# A nanobody against muscle fatty acid-binding protein

Target, muscle fatty acid-binding protein from Pancrustacea: MSSEILTGLLGKRYKLQSSEKFDEYMKALGVGMVTRKMGSTVSPVVELTEKDGLYTLKTTSPFKNTEIKFKLGEEFDEETVDGRKVKSVCTLDGNKLVQVQKGEKDTTIEREFSPTEMKAIMKVDDIVCTRVYKVQE

Starting nanobody: EVQLVESGGGLVQAGGSLRLFCAASGFTLSNYIMAWLRQAPGKRREWVALISERGLAAYADSVKDRFTISRDNAKNTVSLQMNSLKPEDTAIYFCARVKDDKIDLWGQGTQVTVSS

The site on the target combines helical residues Met33, Val34, Thr35, Lys37, Met38 and Thr41 with loop residues Gly32, Val42, Pro62 and Phe63. All structures and binding effects here are computed predictions, plausible but unmeasured.

Numbering is sequential along each chain, not by an antibody scheme. Substitutions are always in the nanobody, and the residues they contact belong to the target. Each variant is built on and compared with the reference, the best design so far.

## The helix and its flanking loops

What do Ile33Val, Arg54Met and Tyr59Trp do together? Ile33 in CDR1 packs against Val34. In CDR2, Arg54 hydrogen-bonds to the Ser61 backbone, while Tyr59 has no stable contact.

Result: They are predicted to diminish binding sharply. Val33 only grazes the target, and neither Met54 nor Trp59 engages it. Thinner packing may contribute, but no substitution is tested alone.

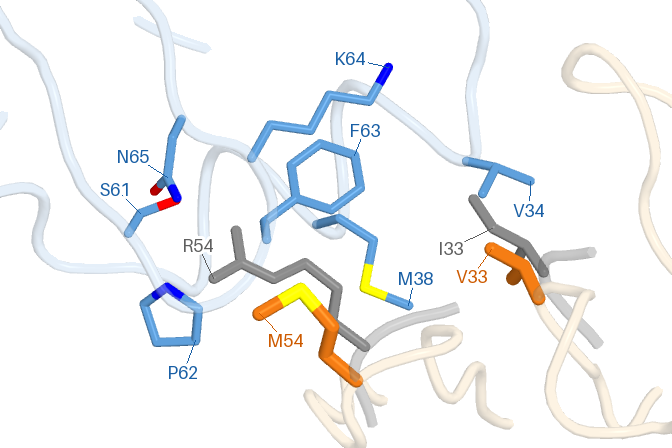
Arg54Met and Ile33Val near Val34, Met38 and Ser61, with old side chains gray, new ones orange and target residues blue. Each close-up shows one of several predicted models, with close polar atoms joined by dashes; a bond that most other predictions lack is treated as absent in the text.

How does Ser52Asn with Asp101Glu fare? Ser52 in CDR2 brushes Met38, Pro62 and Phe63. Asp101 in CDR3 packs against Gly32 and Val34, and hydrogen-bonds to their backbones and to Thr35's backbone and side chain.

Result: Predicted binding is essentially unchanged. Asn52 rests on Met38, and Glu101 shifts one backbone bond from Gly32 to Met33. The nanobody's Arg54 loses its Ser61 bond, perhaps offsetting any gain.

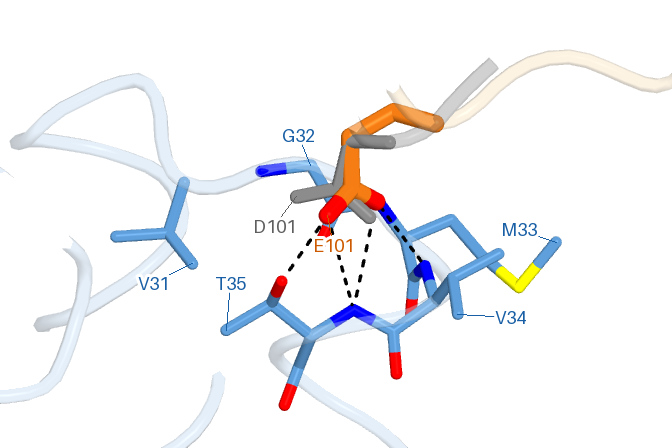
Asp101Glu beside target residues Gly32 to Thr35.

What happens with Asp101Phe alone, which puts a ring in place of the carboxylate bonded to Gly32, Val34 and Thr35?

Result: It is predicted to diminish binding. Phe101 packs against Phe63 but makes none of those bonds. Exposed backbone NH groups at the start of a helix welcome an acceptor, which probably explains the preference for a carboxylate.

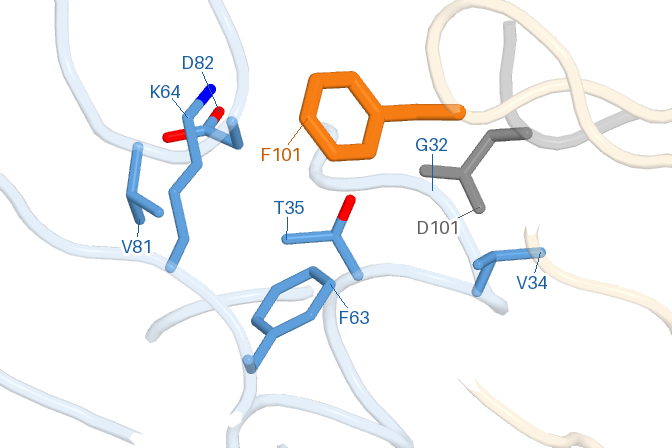
Asp101Phe with Gly32, Val34, Thr35 and Phe63.

## The surface around target Met38

What follows from Ile33Tyr and Leu56Ile? Ile33 touches Val34, and Leu56 in CDR2 lies across Met38, Thr41, Val42 and Phe63.

Result: A large drop in binding is predicted. Tyr33 still touches Val34, but Ile56 reaches only Met38 and Pro62. The nanobody's Ala58 picks up Thr41, while Arg54 loses its bond. Isoleucine's shape may fit this patch poorly.

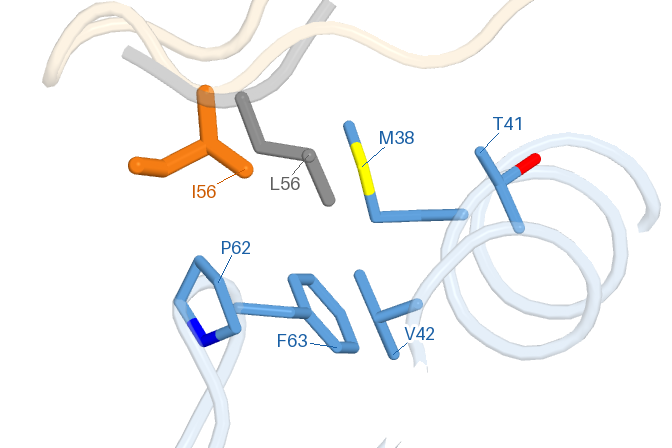
Leu56Ile among Met38, Thr41, Val42, Pro62 and Phe63.

And if Ile33Tyr comes with Arg54Glu and Leu56Phe? These replace the Val34 contact, the Ser61 bond and leucine's packing from Met38 to Phe63.

Result: The trio is predicted to diminish binding. Tyr33 adds Met38, Phe56 trades Thr41 for Pro62, and the nanobody's Ala58 and Ile103 gain contacts, while Glu54 has no steady partner. The extra packing brings no net benefit, and the contacts leave the cause unclear.

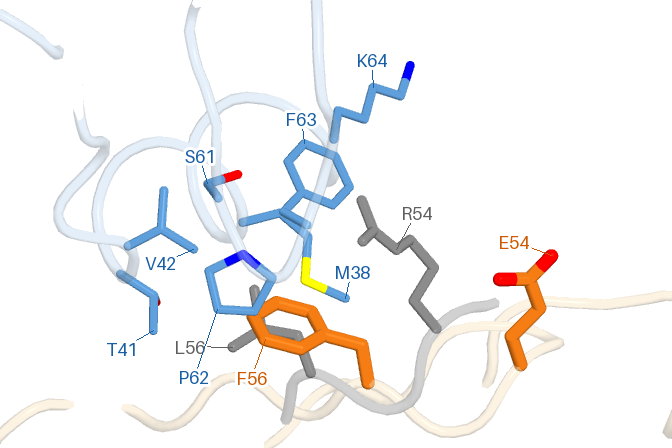
Leu56Phe and Arg54Glu near Met38, Val42, Ser61, Pro62 and Phe63.

What about Ser52Asn, Arg54Lys and Asp101Glu? The old residues respectively brush the Met38 patch, bond to Ser61 and bond to the start of the helix.

Result: This combination is predicted to boost binding and becomes the reference. Asn52 and Glu101 behave as before, and the nanobody's Ala57 backbone and Ala58 now engage Thr41. Only Lys54 separates this variant from the earlier neutral pair. It has no steady contact, so it may help indirectly, by letting CDR2 settle.

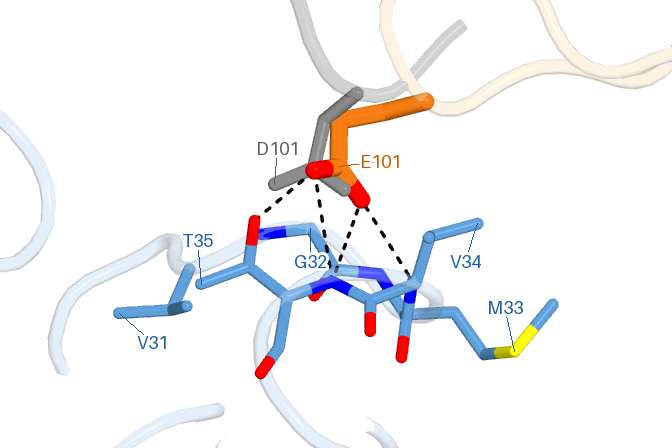
Asp101Glu alongside Gly32, Met33, Val34 and Thr35.

What is the effect of Leu50Ile with Asn52Phe? Leu50 in CDR2 spans Val34, Lys37 and Met38, and Asn52 rests on Met38.

Result: Binding is predicted to diminish greatly. Phe52 reaches Val34, Met38 and Phe63, but Ile50 keeps only Lys37. The Ala57 bond to Thr41 and Ala58's contact with Lys37 disappear, suggesting that the new shapes unseat CDR2.

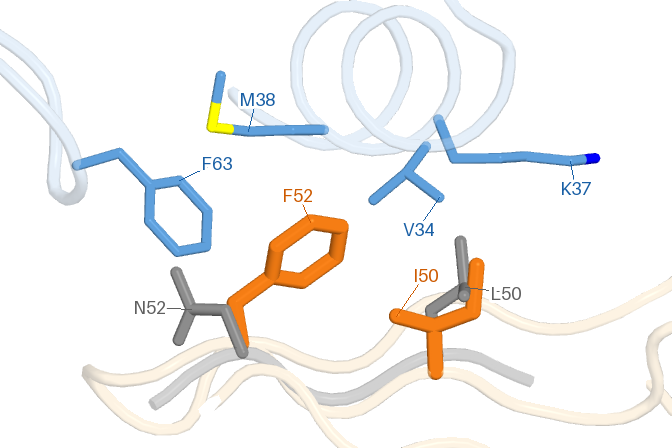
Asn52Phe and Leu50Ile against Val34, Lys37, Met38 and Phe63.

How do Asn52Leu and Leu56Met compare? Asn52 touches Met38, and Leu56 now covers Met38, Thr41, Val42, Pro62 and Phe63.

Result: Little change in binding is predicted. Leu52 adds Phe63, but positions 56, 57 and 58 all let go of Thr41. Gains and losses may cancel.

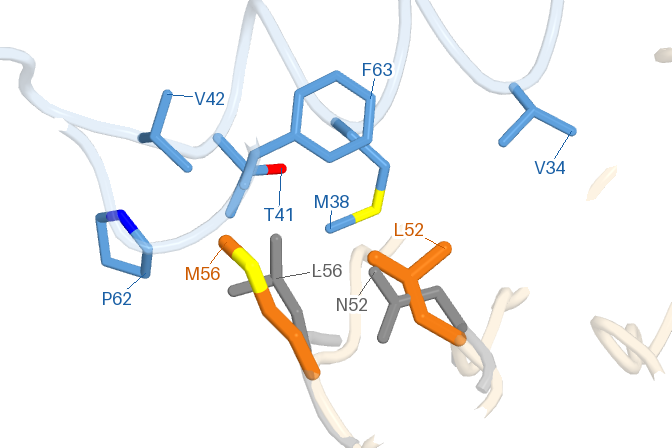
Leu56Met and Asn52Leu near Met38, Thr41, Val42 and Phe63.

## The helix face at target Lys37 and Thr41

What does Ala58Pro do by itself? Ala58 in CDR2 sits against Lys37 and Thr41.

Result: Proline is predicted to boost binding and is carried forward. It keeps both contacts and adds Met38, although the Ala57 bond to Thr41 goes. Its compact ring probably fills the space better and may stiffen the backbone.

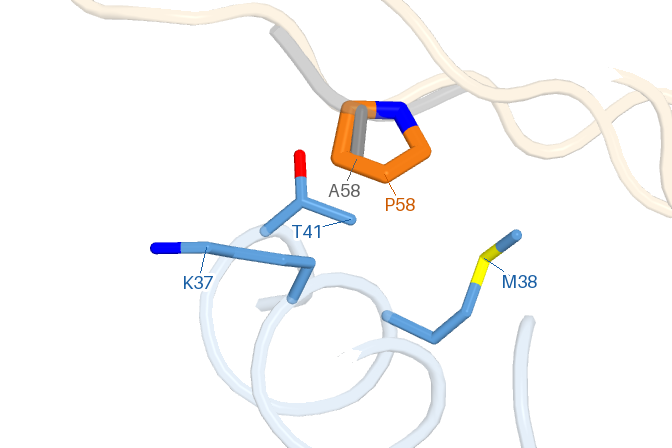
Ala58Pro facing Lys37, Met38 and Thr41.

What comes of Leu50Glu, Lys54Leu and Glu101Ser? Leu50 packs against Val34 and Lys37, Lys54 skims Pro62 and Phe63, and Glu101 bonds to Met33, Val34 and Thr35.

Result: Predicted binding diminishes steeply, and no reliable complex emerges. Putting a charge against nonpolar surface and removing the carboxylate at 101 are both plausible causes.

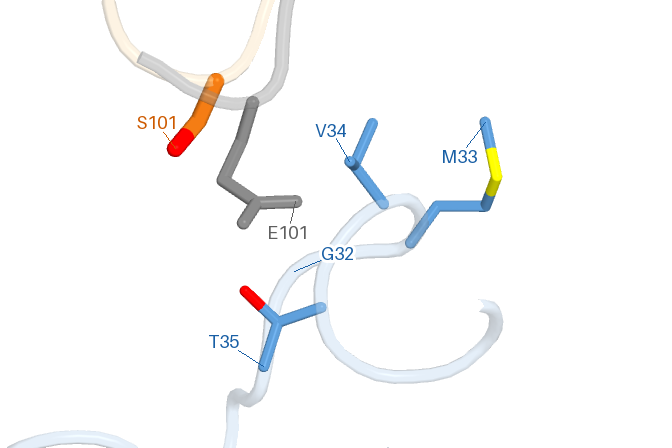
Glu101Ser near Gly32 to Thr35, with the variant overlaid on the earlier design's pose.

How about Leu50Phe with Pro58Leu? Leu50 touches Val34 and Lys37, and Pro58 touches Lys37, Met38 and Thr41.

Result: The pair is predicted to diminish binding severely. The modelled pose is too uncertain to read, though two larger side chains might crowd the helix.

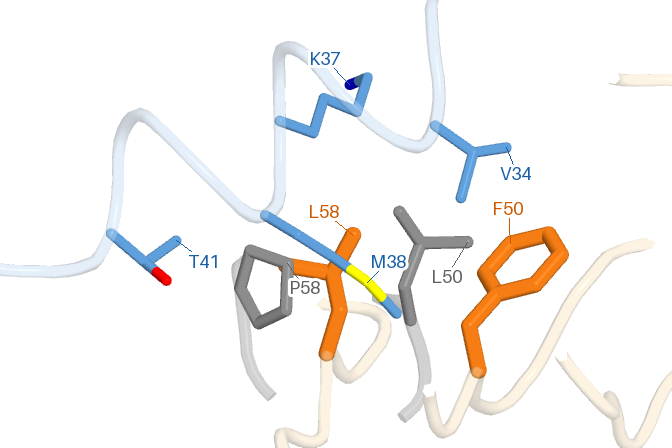
Pro58Leu and Leu50Phe near Val34, Lys37, Met38 and Thr41.

## Where CDR2 and CDR3 meet the target

What happens with Leu56Val and Asp100Gly? Leu56 contacts Met38, Thr41, Val42 and Phe63, while Asp100 in CDR3 has no lasting partner.

Result: A boost in binding is predicted, making this the reference. Val56 exchanges Phe63 for Pro62, and Gly100 grazes Val34. The nanobody's Lys54 settles on Pro62, and its Ile33 moves from Val34 to Met38. Smaller residues may allow a closer fit, but their contributions cannot be separated.

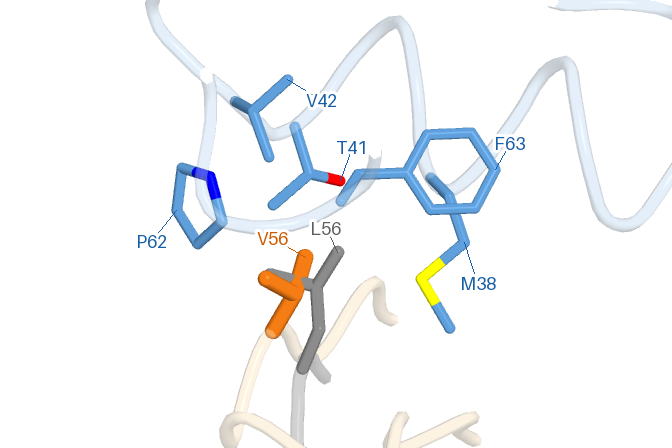
Leu56Val amid Met38, Thr41, Val42, Pro62 and Phe63.

What do Val56Ile, Gly100Ala and Glu101Arg bring? Val56 packs against Met38, Thr41, Val42 and Pro62, Gly100 grazes Val34, and Glu101 bonds to the start of the helix.

Result: They are predicted to diminish binding markedly. Arg101 loses all the hydrogen bonds, Ala100 makes no stable contact, and Ile56 again misses Val42. The charge reversal is a likely culprit, since the start of a helix favors negative groups.

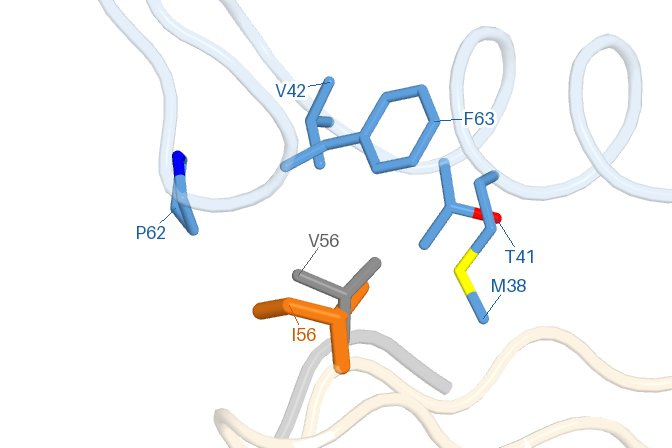
Val56Ile with Met38, Thr41, Val42 and Pro62.

Where do Asn52Lys, Val56Leu and Pro58Glu lead? All three old residues touch Met38. Asn52 also now bonds to the Pro62 backbone, and Val56 and Pro58 share Thr41.

Result: The prediction is for greatly diminished binding, with no dependable pose. Two new charges may be costly on this largely nonpolar patch.

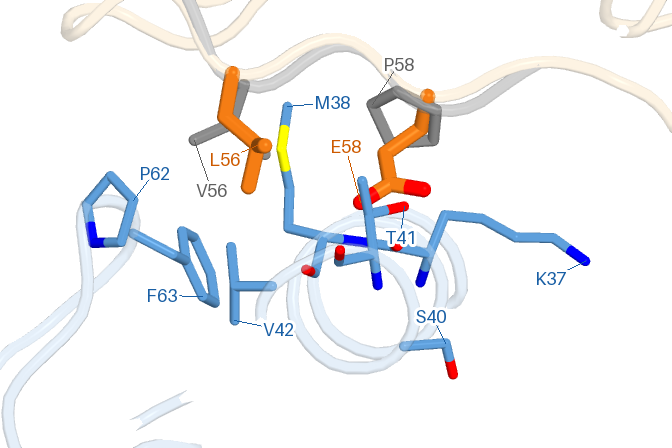
Pro58Glu and Val56Leu near Lys37, Met38, Thr41 and Val42, overlaid on the earlier design's pose.

What about Asn52Leu, Lys54Trp and Pro58Tyr? Asn52 holds Met38 and Pro62, Lys54 leans on Pro62, and Pro58 lies against the helix.

Result: Binding is predicted to diminish sharply, again without a trustworthy complex. Leu52 was tolerated in an earlier setting, so suspicion falls on the bulky rings.

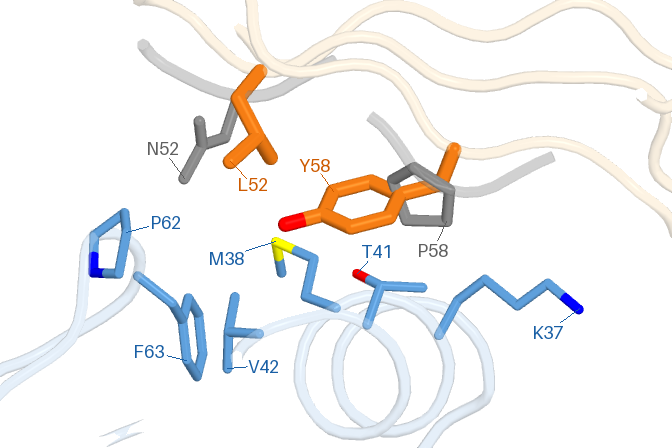
Pro58Tyr and Asn52Leu near Lys37, Met38, Thr41 and Pro62.

How do Asn52Tyr and Gly100Tyr fare? Asn52 packs against Met38 and bonds to Pro62, while Gly100 brushes Val34.

Result: A large loss of binding is predicted. Tyr52 gains backbone bonds to Val34 and Met38 and reaches Phe63, but Tyr100 finds no partner. The nanobody's Ile33 and Pro58 lose Met38, and Lys54 loses Pro62. One ring's gains seem to come at its neighbors' expense.

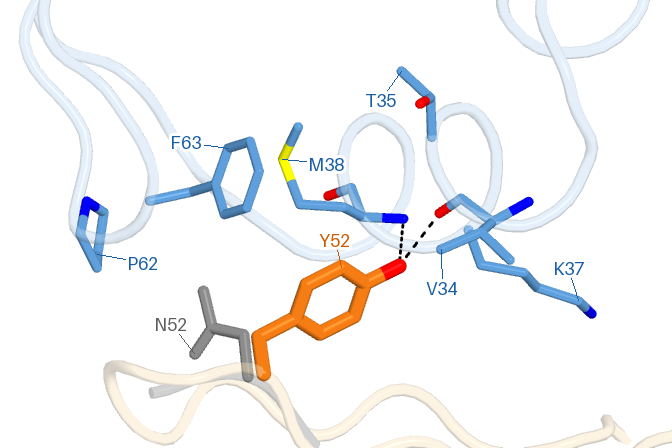
Asn52Tyr beside Val34, Met38, Pro62 and Phe63.

What follows from Ile33Tyr, Asn52Ser and Gly100Asp? Ile33 and Asn52 both touch Met38, Asn52 bonds to Pro62, and Gly100 skims Val34.

Result: These are predicted to diminish binding. Tyr33 adds Val34 and Ser52 keeps Met38, but Asp100 is unengaged. Positions 52 and 54 both lose Pro62, which may account for the decline.

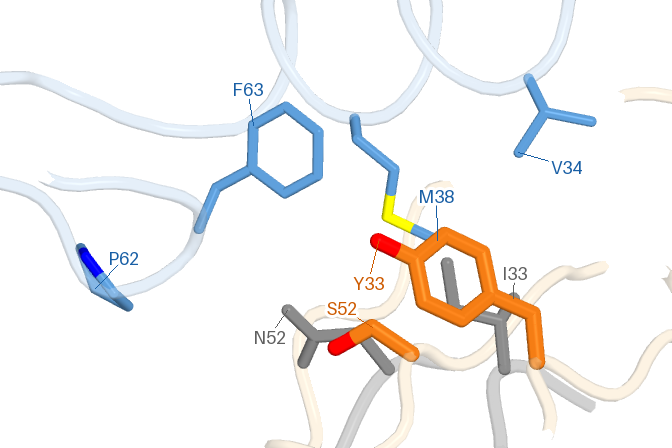
Ile33Tyr and Asn52Ser near Val34, Met38 and Pro62.

## The whole interface

The best design carries Ser52Asn, Arg54Lys, Leu56Val, Ala58Pro, Asp100Gly and Asp101Glu. It is predicted to bind far better than the start, with a confidently modelled interface.

Final nanobody: EVQLVESGGGLVQAGGSLRLFCAASGFTLSNYIMAWLRQAPGKRREWVALINEKGVAPYADSVKDRFTISRDNAKNTVSLQMNSLKPEDTAIYFCARVKGEKIDLWGQGTQVTVSS

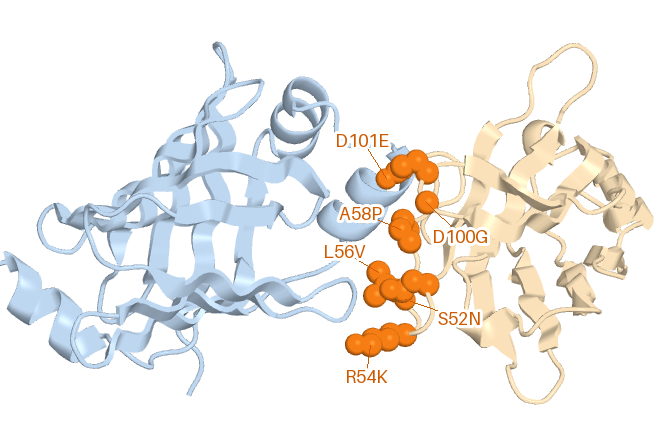
The final complex, with the target pale blue, the nanobody pale orange and side chains that differ from the start as orange spheres.

The predictions favor a carboxylate at nanobody position 101, bonded to the start of the target's helix at Met33 to Thr35. Along that helix they favor modest nonpolar side chains: Ile33, Leu50, Val56 and Pro58 around target Met38, supported by Val98 on Val34 and framework Trp47 on Lys37. Asn52 and Lys54 engage the target's Pro62, and position 100 does best as glycine, though that change was never isolated.

They argue against losing the acid at 101, isoleucine at 56, aromatic rings at 33 or 52, and bulk or charge at 50 and 58. Most of these warnings come from combined substitutions, so they are less certain than the single-change results at 58 and 101.